The target is an ACT domain-containing protein from Ceratopteris richardii.

Target sequence: MNGHHGAAMPDDAQGRADYPVVEVTSMANRTWRVKIMCGTRPRMLQSLIEGIENAGLLLNHVDVSVREEIINLYVVGSLQDGDGIATTIEAATFRESLLQIIHNEMAI

Starting binder: MLSLEEMLERLIKFLVNYYSDKEDIKEISNLSLNEKGELYVIAEIETDKGLLYFVMIFSYNEETDIQRLIIVGVTKTKEEAKKILEKAKQ

In silico complex, binder last:
Amino acid sequence: MNGHHGAAMPDDAQGRADYPVVEVTSMANRTWRVKIMCGTRPRMLQSLIEGIENAGLLLNHVDVSVREEIINLYVVGSLQDGDGIATTIEAATFRESLLQIIHNEMAI
Amino acid sequence: MLSLEEMLERLIKFLVNYYSDKEDIKEISNLSLNEKGELYVIAEIETDKGLLYFVMIFSYNEETDIQRLIIVGVTKTKEEAKKILEKAKQ
Repeated sequence: MNGHHGAAMPDDAQGRADYPVVEVTSMANRTWRVKIMCGTRPRMLQSLIEGIENAGLLLNHVDVSVREEIINLYVVGSLQDGDGIATTIEAATFRESLLQIIHNEMAI
Repeated sequence: MLSLEEMLERLIKFLVNYYSDKEDIKEISNLSLNEKGELYVIAEIETDKGLLYFVMIFSYNEETDIQRLIIVGVTKTKEEAKKILEKAKQ
């Protein structure tokens, strides 16, 4: 547990939940901006990129930086309609899917 | 300032730690390191969509210990990647 945990065990209170951070923003022309700040694990970055692609986004730009085991990921992606499928993204659902990926990678 | 070889070693470690299995990285080529300490490369990586060429800019800030990777293009042929790489260097 977190440093042999104290008695108070509500959710993690590490200076508010600034960690992890997932922001998804719809932009013009079916373009989405994704900003993620999270801790690092093997395959965390790959899993997040796959999650973004699985939402239907073609990645136009990826900018990732890592310091002290913290990932800052910035992605701009565009929805594709070339498959004849009317692909849409619901922002809250998309954000939650990325948060779930982070939780799954950190849960070990 | 890190040498080209040191930057390449850091890039490979970064990719293996965070992005790809080492065996999937087939080649890293067309390397150049500019005066800002930015390493430009083409990385040939096996993916679930097949073998792809990634145009990458990698940098390391020694004062902040920040490693940064920017992917500016992904292509199916090395020749396309070279064109993107040359444009990115401008």

All structures and binding changes here come from a model that predicts and rates each variant's interface, so none is measured.

What does Y18H+D21E+Q67H+R68V do to the starting binder? It is predicted to weaken binding. Originally, binder Y18 rests against target T40, L45 and V66, while binder D21 and R68 form salt bridges with target R43 and D63. Shrinking the ring and removing the arginine's charge may both hurt, but the new complex is too uncertain to tell. The starting binder remains the template, the design that further substitutions build on.

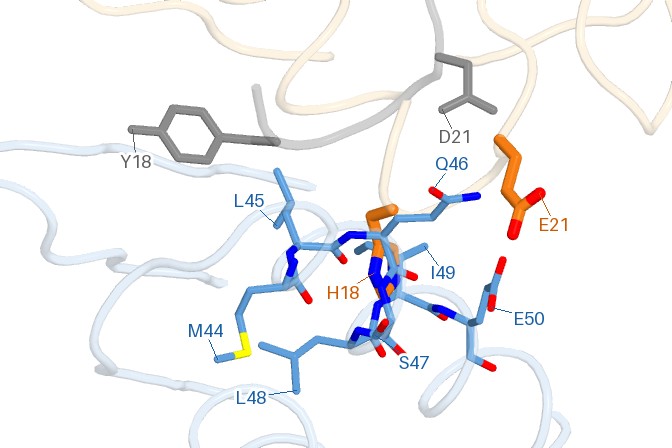
Y18H+D21E overlaid on the earlier pose, with old side chains gray, new ones orange and target residues M44 to E50 blue. Only one of the repeated predictions is pictured each time, with dashes for its possible hydrogen bonds; some don't hold up in repeat predictions, and the text doesn't count them.

How does Y18Q+I66E fare? It scores below the template and has no reliable placement. Glutamine removes the aromatic ring from binder position 18 in the first helix, and glutamate replaces an isoleucine that lies against target R67. Either could be responsible.

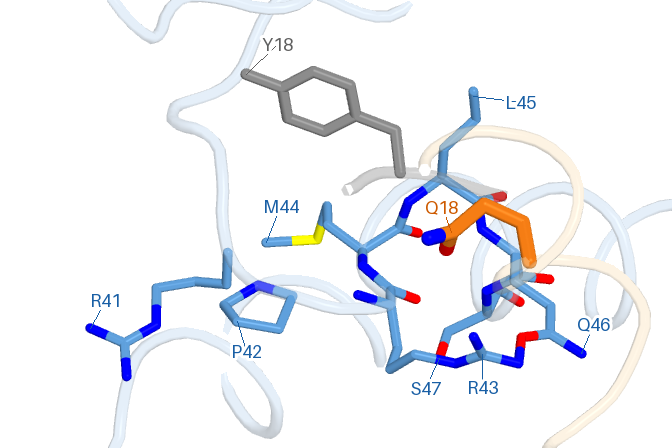
Y18Q overlaid on the earlier pose, beside target R41 to S47.

What about V16F+Q67H? The modelled interface improves, and this becomes the template. Binder position 16 has no lasting target contact before or after, and H67, in the fifth strand, keeps the backbone hydrogen bond to target V66. A salt bridge appears between binder K49 and target E53, but the substituted residues' own contacts do not explain the gain.

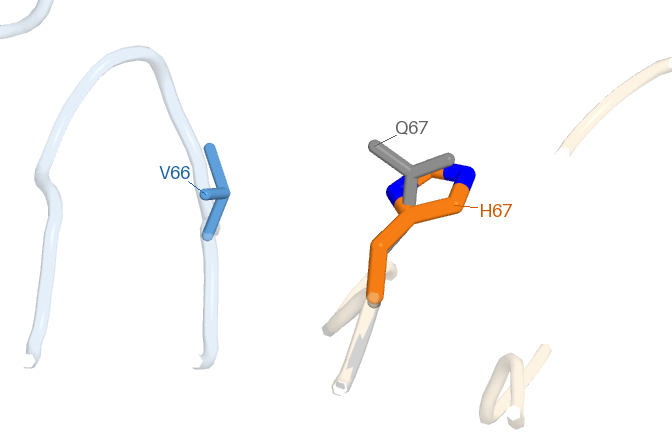
Q67H next to target V66.

Does F14Y+S20E change the picture? It comes out far behind in the prediction, with no dependable pose. In the template, binder F14 nestles against target L45 and V66, while binder S20 only grazes target Q46. Tyrosine's hydroxyl may be awkward on that greasy patch in this orientation, though the new glutamate could also contribute.

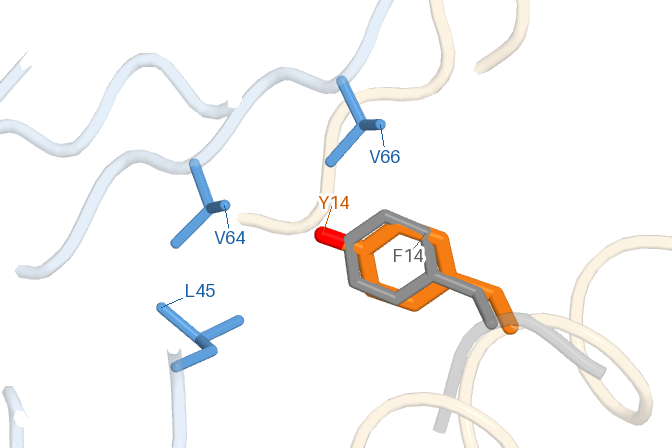
F14Y overlaid on the earlier pose, near target L45, V64 and V66.

Where does L11F+L15M+I66E lead? It is predicted to boost binding greatly, and all three substitutions join the template. Binder E66 still lies along target R67 and adds a hydrogen bond to target S65, so an acid seems suited to this polar, positively charged spot. Binder positions 11 and 15 make no consistent target contact in either form. Elsewhere, binder Y19 gains backbone hydrogen bonds with target P42 and Q46, while binder Y18 loses its packing against target L45 and the K49 bridge disappears. No single substitution can take the credit.

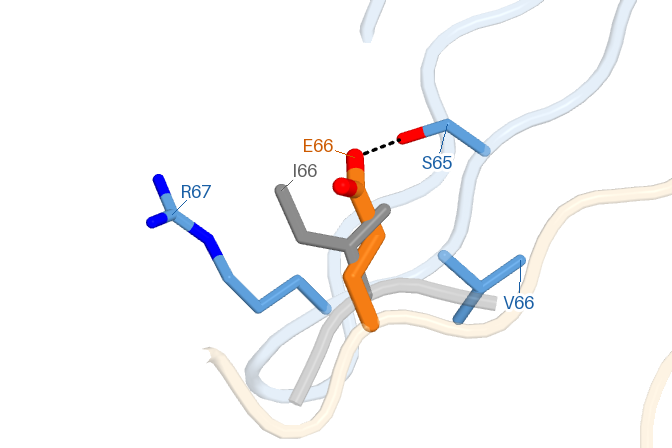
I66E alongside target S65, V66 and R67.

What happens with F14Y+F54Q? The modelled interface deteriorates sharply, leaving the binder's position unclear. The hydroxyl again alters the ring facing target L45 and V66. Binder F54 has no regular contact with the target, so any effect of glutamine there may act through the binder's own fold.

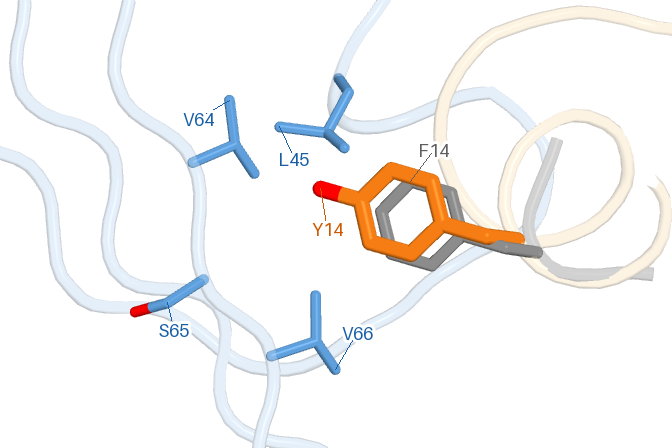
F14Y with target L45, V64, S65 and V66.

How does the template respond to F16D+E46Q+E66L+L69I? The design scores far below it and cannot be placed with confidence. Leucine at binder position 66 has no side-chain group to hydrogen bond with target S65. The other substitutions affect residues that brush target P42 or make backbone hydrogen bonds with target Q46 and V64, so the cause stays open.

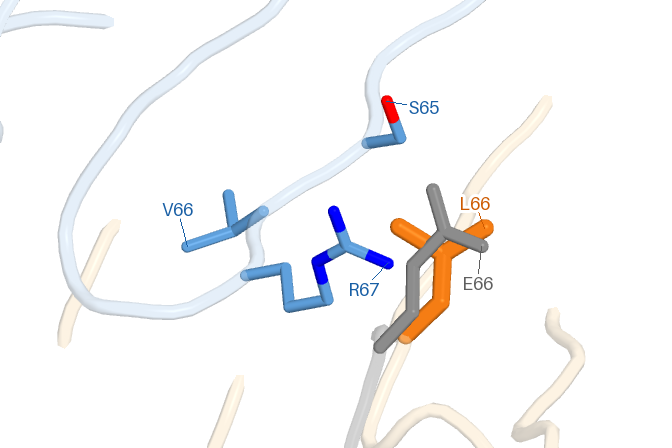
E66L beside target S65, V66 and R67.

What comes of F14Y+E44L+D48Q? It is predicted to diminish binding severely. In the template, binder E44 has no stable target contact, while the loop residue D48 hydrogen bonds to target E50 and N54, close to the negative charges of E50 and E53. There is no trustworthy new pose to compare, but the recurring F14Y is a suspect.

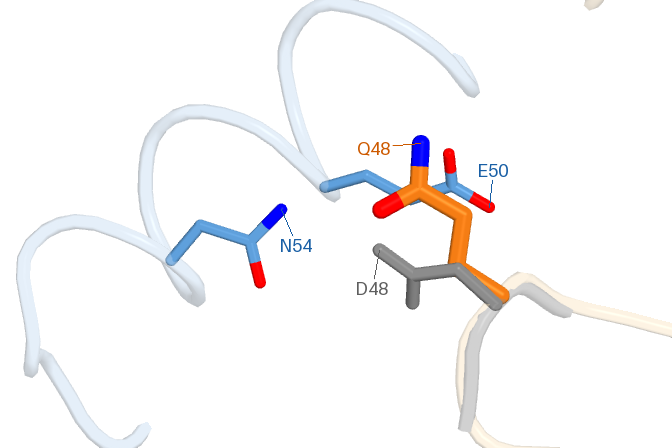
D48Q overlaid on the earlier pose, near target E50 and N54.

And L4I+F14Y? This design also falls far behind in the prediction, with no settled pose. L4I is a conservative substitution at a binder position without lasting target contact, which strengthens the inference that tyrosine fits poorly where F14 meets target L45 and V66.

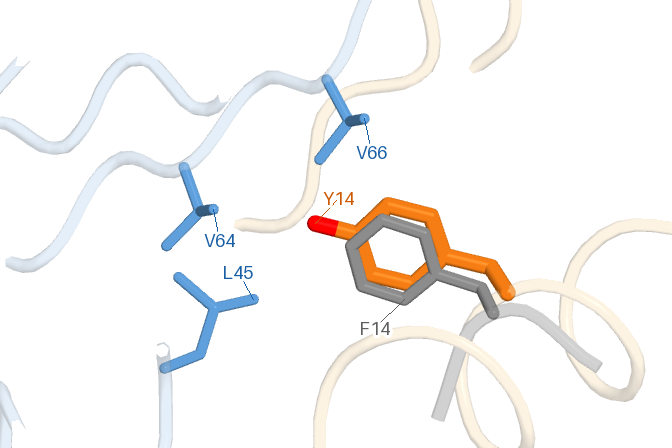
F14Y facing target L45, V64 and V66.

What is the effect of N17H+Y18Q+Y19L+H67N? Predicted binding weakens greatly. In the template, binder Y18 touches target T40 and V66 and hydrogen bonds to target E69, while binder Y19 covers target L45, Q46 and I49. Losing both rings plausibly matters more than changing the lightly engaged N17, or H67, which bonds through its backbone. The new structure is too uncertain to confirm this.

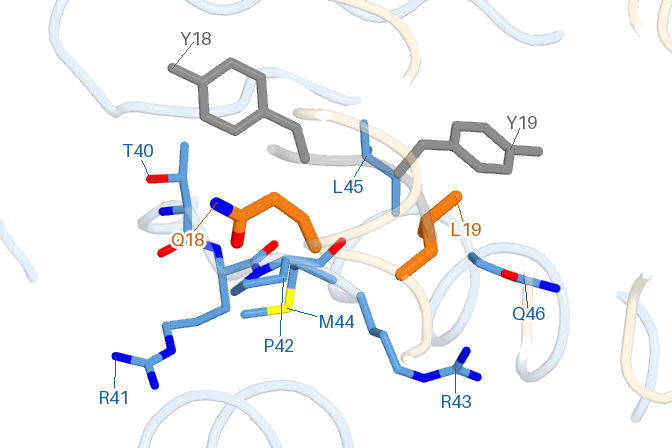
Y18Q+Y19L overlaid on the earlier pose, along target T40 to Q46.

How does F14Y+Y18E+D48Q compare? It comes out about level in the prediction, and the template stays. The binder shifts: Y14 now hydrogen bonds to the backbone of target R41 and leans on target P42 and L45. Binder E18 trades the tyrosine's contacts for packing against target Q46, and binder Q48 disengages. Meanwhile, binder F11 reaches target V64 and V66, and binder M15 meets target I49. Tyrosine at 14 thus seems tolerable in a rearranged interface where it finds a polar partner and other residues cover the nonpolar patch.

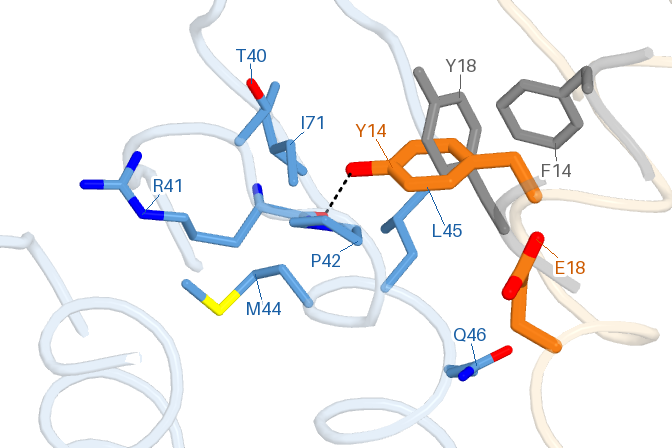
F14Y+Y18E near target R41, P42, L45 and Q46, with the old binder overlaid on the new pose.

What does E46N+D48Q+L52E+K89L bring? It is predicted to strengthen binding substantially, and all four substitutions enter the template. Binder Q48 keeps the aspartate's hydrogen bonds with target E50 and N54 without placing a negative charge beside target E50 and E53. Binder K49 swaps a hydrogen bond to target N54 for a salt bridge with E53. Binder N46 preserves the backbone hydrogen bond to target Q46, and positions 52 and 89 still lack regular contact. Relief of repulsion is a likely explanation, although D48Q is not tested alone.

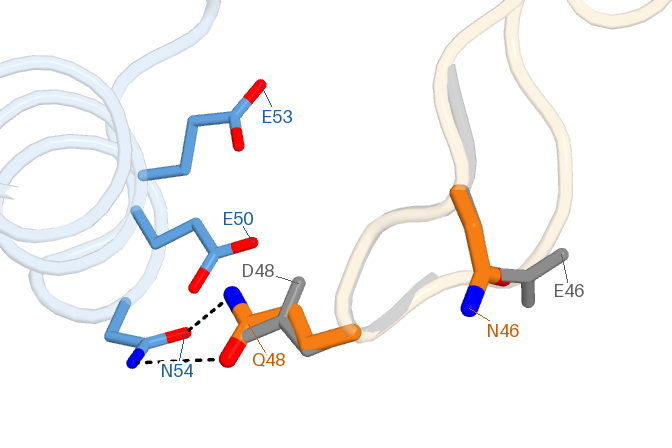
E46N+D48Q with target E50, E53 and N54.

Where does F14G+N17Y+D21N+I71T land? It scores far below the template, without a credible pose. Glycine deletes the ring that covers target L45 and V66, asparagine cannot keep the salt bridge to target R43, and threonine offers target V62 less nonpolar surface. Any of these, or the added bulk at binder position 17, could matter.

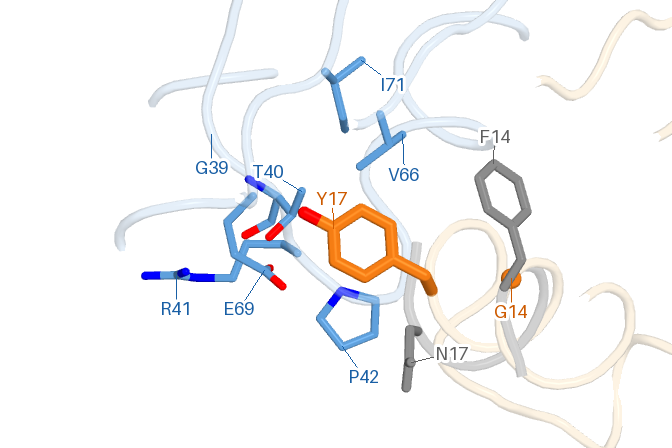
F14G+N17Y overlaid on the earlier pose, near target T40, R41, P42 and V66.

What follows from T47F+R68K+L69E+I71K? The modelled interface deteriorates badly, and the binder's placement becomes uncertain. Binder L69 and I71 normally pair backbone to backbone with target V64 and V62, and charges probably sit poorly beside those valines. The design also alters binder R68, the partner of target D63, and the marginally involved T47.

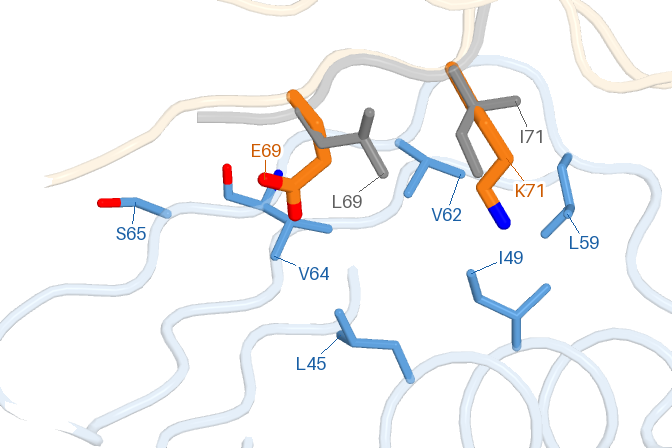
L69E+I71K overlaid on the earlier pose, near target L45, I49, V62 and V64.

How does Y19V+T47D+Q48E+I71M turn out? It is predicted to diminish binding markedly. Binder V19 only skims target L45, where tyrosine spanned L45, Q46 and I49. Binder D47 and E48 hold no steady contact, perhaps because target E50 and E53 repel them. Binder M71 retains the isoleucine's contacts with target V62, making it a less likely cause.

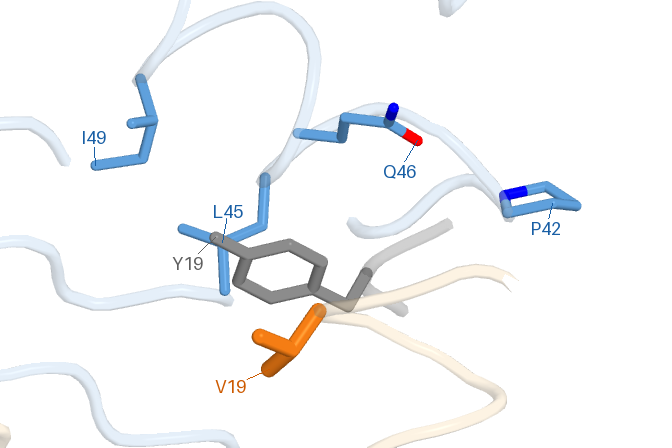
Y19V beside target P42, L45, Q46 and I49.

Does Q48T+E66D make a difference? It comes out far behind in the prediction. Binder D66 keeps the contacts with target S65 and R67, but binder T48 loses the hydrogen bonds to target E50 and N54, and the neighboring K49 bridge to target E53 goes too. This suggests that position 48 needs reach as well as neutrality, though E66D may share the blame.

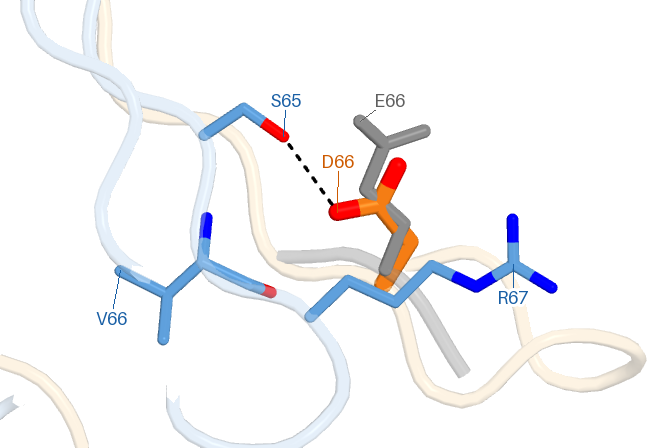
E66D next to target S65, V66 and R67.

What does the model make of F14N+Y18N+E66R+I70L? It scores far below the template. Both asparagines give up the rings' packing: binder N14 instead makes a backbone hydrogen bond with target R43, and binder N18 hardly reaches the target. Binder R66 still bonds to target S65 but puts a positive charge beside target R67. Binder L70 settles against target D63, and binder F11 and M15 gain contacts, apparently too little to compensate.

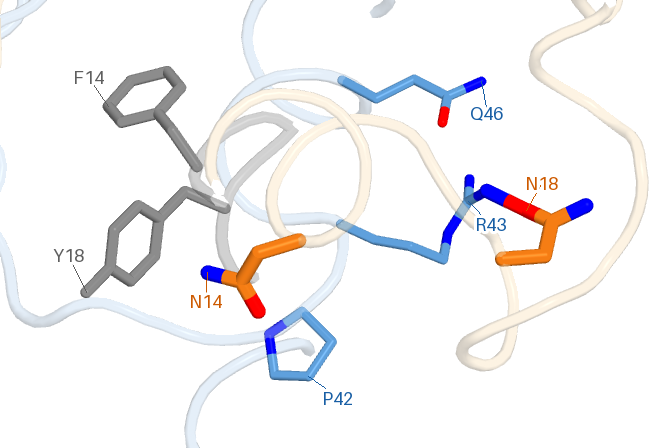
F14N+Y18N near target P42, R43 and Q46, with the old binder overlaid on the new pose.

The best design overall carries L11F+L15M+V16F+E46N+D48Q+L52E+I66E+Q67H+K89L. It scores far above the starting binder, and its interface is predicted with confidence.

Final binder: MLSLEEMLERFIKFMFNYYSDKEDIKEISNLSLNEKGELYVIAEINTQKGLEYFVMIFSYNEETDEHRLIIVGVTKTKEEAKKILEKALQ

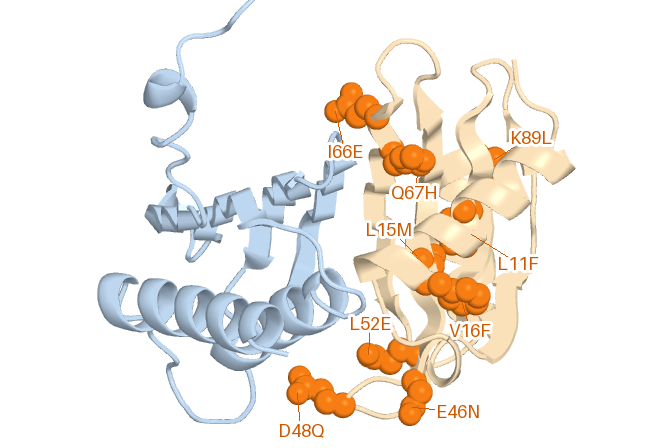
The final complex, with the target pale blue, the binder pale orange and side chains that differ from the start as orange spheres.

So what does this target want? The predictions favor aromatic residues on the binder's first helix: F14, Y18 and Y19, covering target T40, L45, I49 and V66. They also favor a strand whose H67, L69 and I71 pair with the backbone of target V66, V64 and V62, with binder positions 69 and 71 kept nonpolar.

Around that core, the favored charges are complementary: binder D21 and D24 by target R43, binder E66 by target S65 and R67, binder R68 by target D63, and binder K49 by target E53. At binder position 48, a neutral glutamine appears best suited to reach target E50 and N54.

Because the substitutions come in groups, the cautions are inferences too. The predictions argue against shrinking the three aromatics, adding a hydroxyl at binder position 14 unless the interface rearranges, charging binder positions 69 and 71, or placing like charges beside target E50, E53 and R67.